Scientist: How does a binder cover a protein surface where greasy side chains sit among charges and exposed backbone? The target is a 4'-phosphopantetheinyl transferase domain-containing protein from Siphonobacter, possibly just one domain of it.

Its sequence is: MKELPRVWPLLNRAELRPKGEDFLLKIRNLSGSFPKTSNLKCPTAFDESIFLSKFKQNRMPLVWMRPFDGQGQVALWEITEELEELQHLFRGSPADIATFQEINHPQKQREFLASRILIQTLVESVGETYHGIRKDIYDKPFLHNTNSHFSLSHSLRFAAVIWHPVERVGIDIEPISEKLAVVSHKYLSETEQEHAQKNLRKLGIYWTGKEALYKLYGEKKLSFKGNILIEPFSEESLHITGWIRTETESKSYQLEVIAVEDCILTVVAE

The starting nanobody, numbered sequentially along the chain, is: EVQLVESGGGLVQAGGSLRLSCVASGIKFGFFSMAWYRQPPGNERDWVATILGPLKFYADSVKGRFTVSRDNAKNTLYLQMNSLEPEDTATYYCWDIANEIWGQGTLVTVSS

Structure prediction before any mutation:
């Protein structure tokens, strides 16, 4: 039986530690992740794949829910469950069930089920009843039979949800990858491209920030390049400033940026 | 301020059962995601179980034997431990993930 130090996961994931009212992504630091020191690399006499397999067996999956922006909530779920287990957990609305039946790809089925389980869990945790999701004329999803707001994002590995009883919200999670650099000219202004300089982590922050703002806004008229602008930031920034600027209005927003392994999770409320 | 107090530990023979409790105070904080960890003598803390609303997650070593649950009216997290083995001997801690708060621990000793 291996010991886990009380603060071991936190020290191992210090790179984007929350400060004060930041999101509590300390689950990443408590998930039994790697030791803080690099000199704990698997020795030659120790099979690295066996070591990592045993270490992962004792690791808590990244799963948490916490308060956000006063009355709101944010949740993250690392999807480690197989499809059969997710189907067992899934209760869903009639609309969720109907939509699930149209999905054929097993990985897309897993992502759909995890996201619906998570939003239903979050809604019920705040004392409301989950009545499913409907879409408006802009294809923006809304919780049925409530005036509260939510936003949802998922990847192959994660589902993330944000909810607020009164404020519009946005959330996005994406892996840091070179795909973002290939298309950066499509979502960044010239000034933003100069600031990012193809730094993949900065590109991830830009992309997730603009996606979160787009989801918060909810209408399909916004250009990432022209209407959604993010002020310069450092790779270590936990808070960034973004703008939605149209011909009739200009409004700034404070976004929170959270590292989730090799992904960036960005959240915003108005 | 959030405080967590574990109780219910003790000495039990192999094959026996124990139910641990973790009582939280300071109710305006999030009690939504909680975990149980254990620290065997001379070893580091190992993850045991996590609860997120109705969702429950378990380490492979305890799956099927341990059950995590919650009573929101009492602000209490439970760990029901059945079919205990000597390898389950450890100090058990509850952890409030959102607030980064550990309890003081409760010792469980499983004799053969």
């Amino acid at each position: 039986m291996k010991e886990l130090p009380r603060v071991w996961p936190l020290l191992n994931r210090a790179e984007l530690r929350p400060k004060g009212e930041d999101f509590l992504l300390k689950i990443r630091n408590l998930s039994g992740s790697f030791p803080k020191t690099s000199n704990l690399k698997c020795p030659t006499a120790f099979d690295e794949s066996i070591f990592l397999s045993k270490f992962k067996q004792n690791r808590m999956p990244l799963v948490w829910m916490r308060p956000f922006d006063g009355q709101g909530q944010v949740a993250l779920w690392e999807i480690t469950e197989e499809l059969e287990e997710l189907q067992h957990l899934f209760r869903g609305s009639p609309a969720d069930i109907a939509t699930f039946q149209e999905i054929n790809h097993p990985q897309k089925q897993r992502e759909f089920l995890a996201s619906r389980i998570l939003i239903q869990t979050l809604v019920e945790s705040v004392g409301e009843t989950y009545h499913g999701i409907r879409k408006d004329i802009y294809d923006k999803p809304f919780l049925h039979n409530t005036n509260s707001h939510f936003s949802l994002s998922h990847s192959l590995r994660f589902a993330a949800v944000i909810w607020h009883p009164v404020e519009r919200v946005g959330i996005d999670i994406e892996p840091i990858s070179e795909k973002l650099a290939v298309v950066s000219h499509k979502y960044l202004s010239e000034t933003e491209q100069e600031h990012a300089q193809k730094n993949l982590r900065k590109l991830g922050i830009y992309w997730t920030g603009k996606e979160a703002l787009y989801k918060l806004y909810g209408e399909k008229k916004l250009s990432f390049k022209g209407n959604i602008l993010i002020e310069p930031f450092s790779e270590e920034s936990l808070h960034i400033t973004g703008w939605i600027r149209t011909e009739t209005e200009s409004k700034s927003y404070q976004l929170e940026v959270i590292a989730v392994e090799d992904c960036i999770l960005t959240v915003v409320a108005e | 301020e959030v405080q967590l107090v574990e109780s219910g530990g003790g000495l039990v023979q192999a094959g026996g059962s124990l139910r641990l409790s973790c009582v939280a105070s300071g109710i305006k904080f999030g009690f939504f995601s909680m975990a149980w960890y254990r620290q065997p003598p001379g070893n580091e803390r190992d993850w045991v179980a996590t609860i997120l609303g109705p969702l429950k997650f378990y380490a492979d070593s305890v799956k099927g034997r341990f059950t995590v649950s919650r009573d929101n009216a009492k602000n209490t997290l439970y760990l029901q431990m059945n079919s205990l083995e000597p390898e389950d001997t450890a100090t058990y801690y509850c952890w409030d993930i959102a607030n980064e708060i550990w309890g003081q621990g409760t010792l469980v000793t499983v004799s053969s």

Colleague: Each side chain has to suit its own patch. All the structures and binding effects here are computed predictions, not measurements.

Scientist: The first trial is L55D, in the binder's CDR2, where leucine rests against the target's W77 and I117. True or false: it would boost predicted affinity.

Colleague: False; predicted affinity falls sharply, and the variant finds no reliable binding position. A carboxylate probably gives up too much hydration among those nonpolar neighbors. The starting nanobody remains the working design.

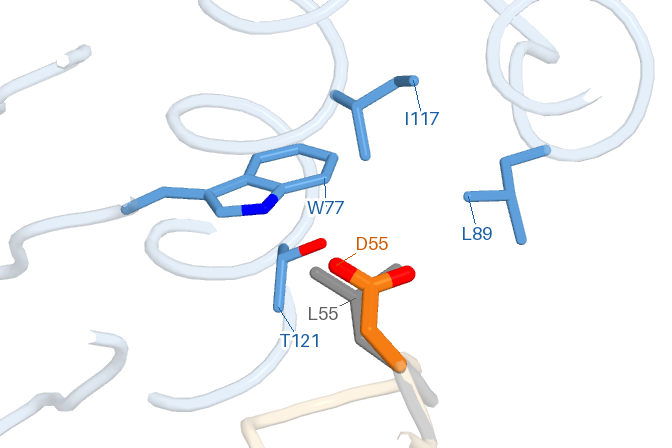
L55D near target W77, L89, I117 and T121, with the old side chain gray, the new one orange and target residues blue. These views use one predicted model apiece and draw its polar contacts as dashes; the text goes by what most predictions agree on, which may be fewer bonds.

Scientist: Are G30M and L55T together likely to make the binder stickier? G30, in CDR1, has no steady contact, and L55 again starts against target W77 and I117.

Colleague: No, likely far less sticky, with no dependable docking, so neither is kept. Threonine may be too short and polar for that patch, but methionine could share the blame.

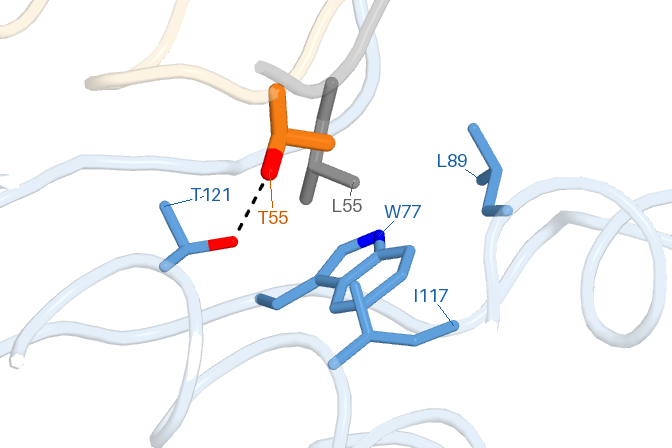
L55T near target W77, L89, I117 and T121.

Scientist: The binder's F57, in CDR2, lies against target V63 and W77. Does F57Y help or hurt?

Colleague: It helps in the predictions and joins the working design. Tyrosine contacts target P61, V63 and E81, and hydrogen-bonds to W77 and E81. The binder shifts, losing some contacts, including its L55 with target I117. The ring plausibly keeps nonpolar surface covered while the hydroxyl serves the polar groups alongside.

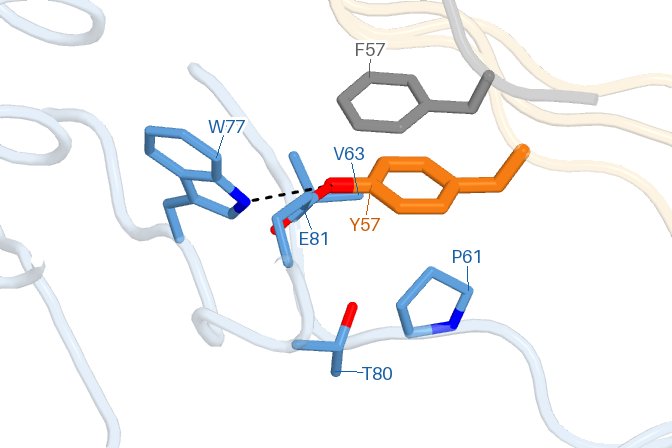
F57Y near target P61, V63, W77, T80 and E81.

Scientist: Next come L52F and I97N. In CDR2, L52 meets target V63, W64 and M65; in CDR3, I97 now only grazes V63 and W64. True or false: the pair would raise predicted affinity.

Colleague: True, modelled affinity rises, and both carry forward. F52 keeps leucine's partners and adds target W77 and L118. N97 leans on W64 and hydrogen-bonds to the backbone of M65, a bond the binder's S33 loses as the pose adjusts. Fuller packing and the new amide could each contribute; this trial cannot separate them.

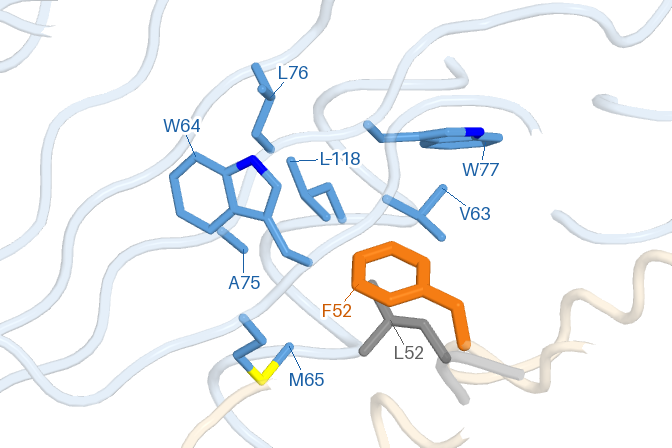
L52F near target V63, W64, M65, A75, W77 and L118.

Scientist: Is Y57K likely to make the binder stickier? It replaces the tyrosine that touches target P61, V63 and E81 and bonds to W77 and E81.

Colleague: No, likely much less sticky, so tyrosine stays. Lysine still touches P61, hydrogen-bonds to T80 and forms a salt bridge with E81. But it loses V63 and W77, and the binder's N97 loses its backbone bond. An exposed charge pair apparently cannot replace a well-seated ring.

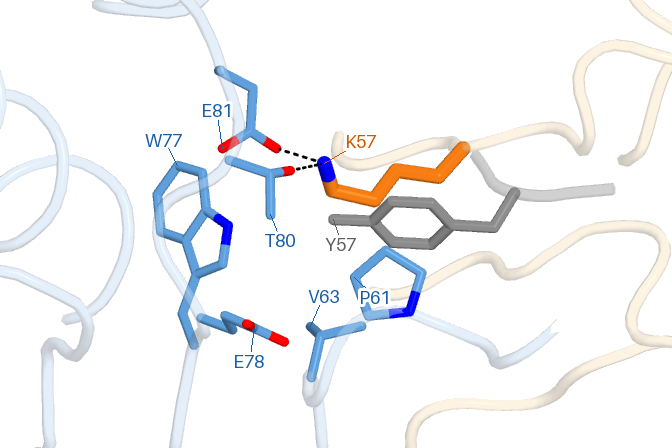
Y57K near target P61, V63, W77, T80 and E81.

Scientist: The binder's F52 nestles among target V63, W64, M65, W77 and L118. Does F52Y help or hurt?

Colleague: It hurts badly in the predictions, leaving no credible complex, and we keep phenylalanine. The added hydroxyl probably lacks room or a bonding partner in this nonpolar pocket. The same chemical change that suits position 57 meets quite different surroundings here.

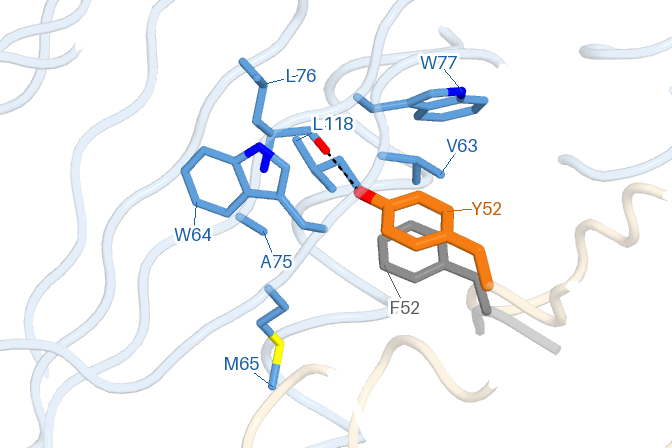
F52Y near target V63, W64, M65, A75, W77 and L118.

Scientist: Now take F29Y, F32G and L55I together. In CDR1, F29 touches target V126, and F32 touches T121, E124 and S125. L55 now meets W77, E81 and L89. True or false: these would boost predicted affinity.

Colleague: True, computed affinity goes up, and all three enter the working design. Y29 only brushes target G70, Q73, S125 and V126, and G32 skims M65 and S125. I55 sits against W77 and I117, while the binder's F52 gains A75 and T121. Removing the ring at 32 might let CDR2 settle better, but no single substitution can claim the gain.

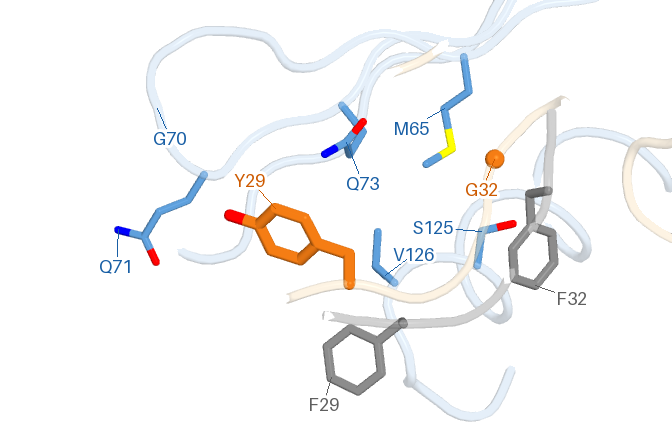
F29Y and F32G near target M65, G70, Q71, Q73, S125 and V126.

Scientist: Are G32H and A98V likely to make it stickier? G32 lightly touches target M65 and S125, and A98, in CDR3, just reaches M65, R66 and P67.

Colleague: No, likely less sticky, and both are dropped. H32 contacts target E124 and S125, and V98 contacts M65 and P67, but the binder moves and its F52 loses A75 and T121. Extra bulk at the edge may come at the expense of the central fit.

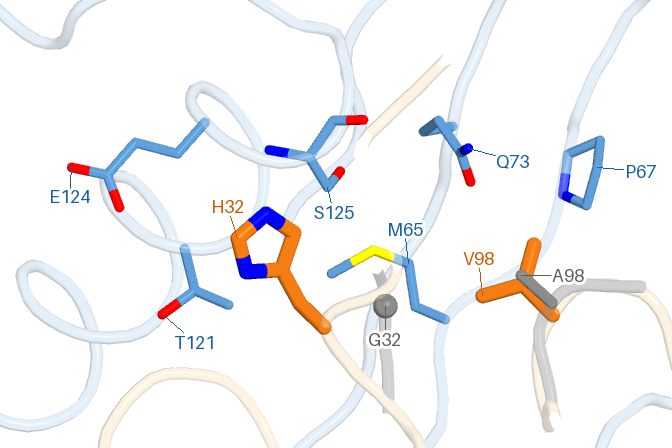
G32H and A98V near target M65, P67, E124 and S125.

Scientist: Do G30K, I55L and Y57H help or hurt? G30 grazes target S125, and I55 meets W77 and I117. Y57 contacts M60, P61, V63 and E81, with its hydrogen bonds to W77 and E81.

Colleague: They hurt severely in the model, which cannot place the binder with confidence, so none is kept. Leucine served at 55 earlier, making the shorter histidine or the new lysine likelier suspects, though neither is tested alone.

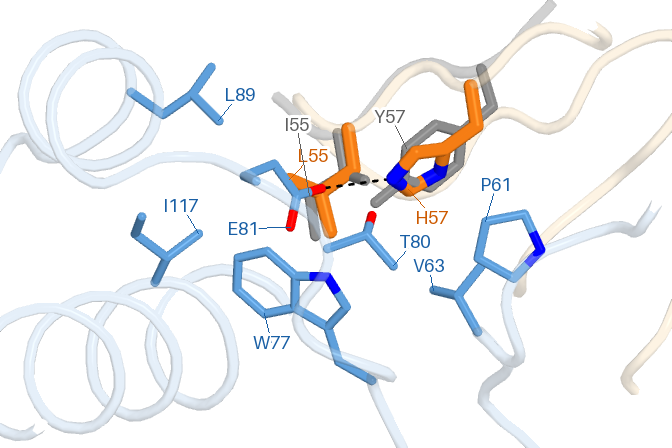
Y57H and I55L near target P61, V63, W77, E81, L89 and I117.

Scientist: The binder's Y29 makes only glancing contact with target G70, Q73, S125 and V126. True or false: Y29S would increase predicted affinity.

Colleague: False; predicted affinity stays about level, and the working design keeps tyrosine. Serine brushes Q73 and V126 in a shifted pose. The ring seems to contribute little at this stage.

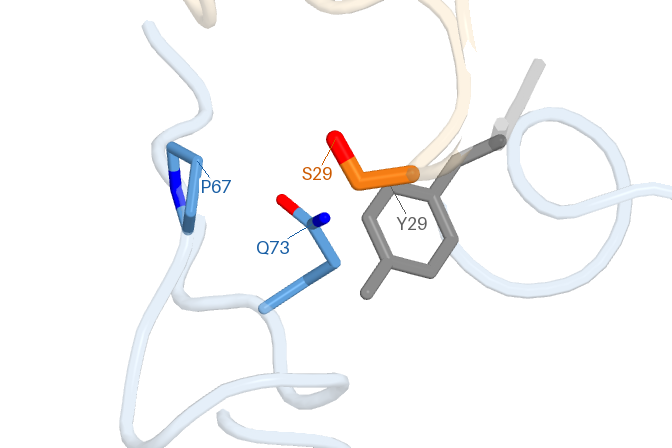
Y29S near target P67 and Q73.

Scientist: Is S33V likely to make the binder stickier? This CDR1 serine currently hydrogen-bonds to the backbone of target V63.

Colleague: No, likely about the same, so serine stays. Valine gives up the bond but presses against target V63 and W64, which may be a roughly even trade.

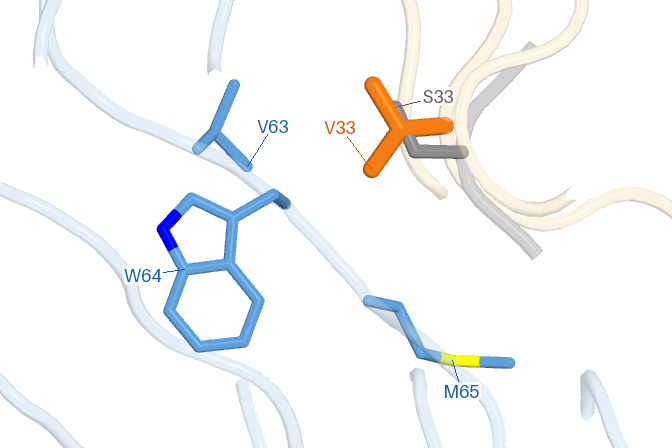
S33V near target V63, W64 and M65.

Scientist: Do F31T, F52N and I55P help or hurt? F31, in CDR1, hardly reaches target S125. F52 contacts V63, M65, A75, L118 and T121, and I55 contacts W77 and I117.

Colleague: They hurt greatly in the predictions, with no trustworthy complex, and are set aside. Asparagine probably leaves the pocket underfilled, and proline may distort CDR2, though the effects are entangled.

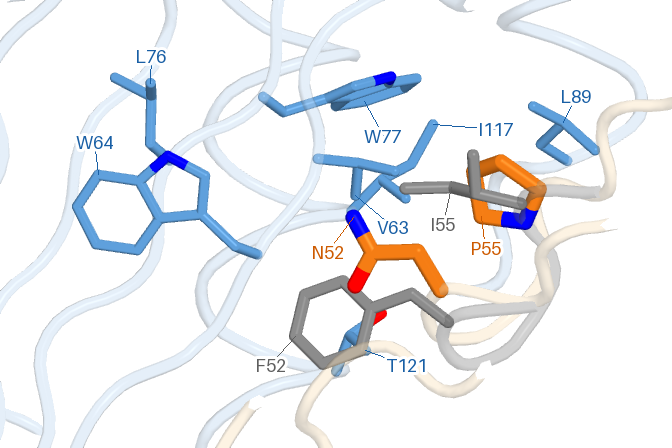
F52N and I55P near target V63, W64, W77, L89, I117 and T121.

Scientist: Consider T50Y, I55N and Y57N, all in CDR2. T50 skims target M60 and V63, I55 meets W77 and I117, and Y57 spans M60, P61, V63, W77 and E81. True or false: these would boost predicted affinity.

Colleague: False; expected affinity drops steeply, no convincing pose emerges, and the working design stands. The small amides likely sacrifice nonpolar coverage, and tyrosine may crowd position 50. Any of them could be responsible.

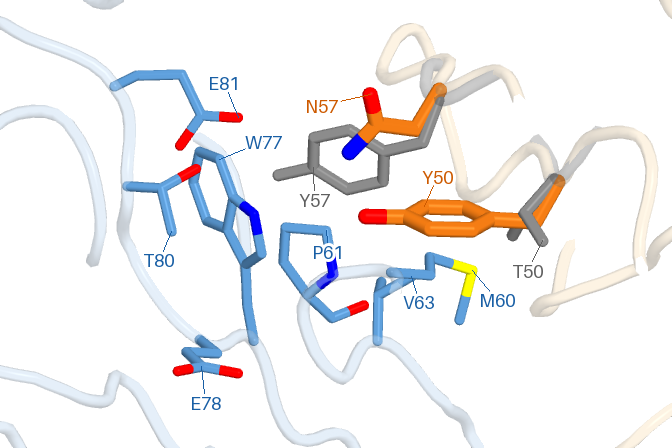
Y57N and T50Y near target M60, P61, V63, W77 and E81.

Scientist: Is F31L likely to make the binder stickier? The binder's F31 has just that faint contact with target S125.

Colleague: Yes, likely stickier, and it is kept. Leucine itself only grazes M65 and S125, so its own contacts don't explain the gain. The effect may be indirect: the pose shifts, bringing the binder's Y29 against target G70 and Q71, and its P54 against L89.

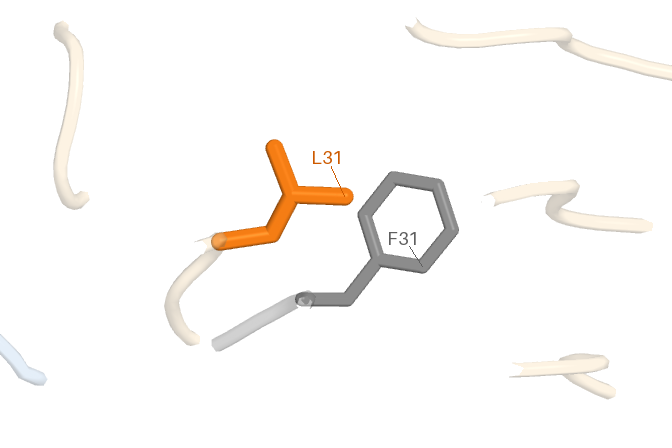
F31L, with no target residue close enough to be drawn.

Scientist: Which design comes out best overall?

Colleague: The one carrying F29Y, F31L, F32G, L52F, L55I, Y57Y's parent substitution F57Y, and I97N. It is predicted to bind far better than the start, with a confidently modelled interface.

Its sequence is: EVQLVESGGGLVQAGGSLRLSCVASGIKYGLGSMAWYRQPPGNERDWVATIFGPIKYYADSVKGRFTVSRDNAKNTLYLQMNSLEPEDTATYYCWDNANEIWGQGTLVTVSS

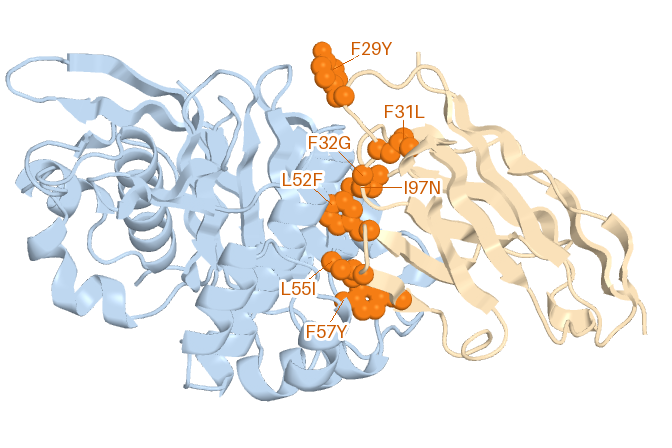
The final complex, with the target pale blue, the binder pale orange and side chains that differ from the start as orange spheres.

Scientist: So what does this target want from a binder?

Colleague: The predictions favor an interface carried by CDR2. That means phenylalanine at 52 among target V63, M65, A75, L118 and T121; a branched hydrocarbon at 55 against W77 and I117; and tyrosine at 57, covering V63 while bonding to W77 and E81. Around these, the binder's N97 and S33 bond to exposed strand backbone, and its W47 and T50 cover target M60. Leucine is favored over phenylalanine at 31, while 29 tolerates serine and 33 tolerates valine. The predictions argue against a hydroxyl on the ring at 52, aspartate at 55 and lysine at 57. Less certainly, they also discourage small polar residues at those positions and added bulk at 32 and 98 together.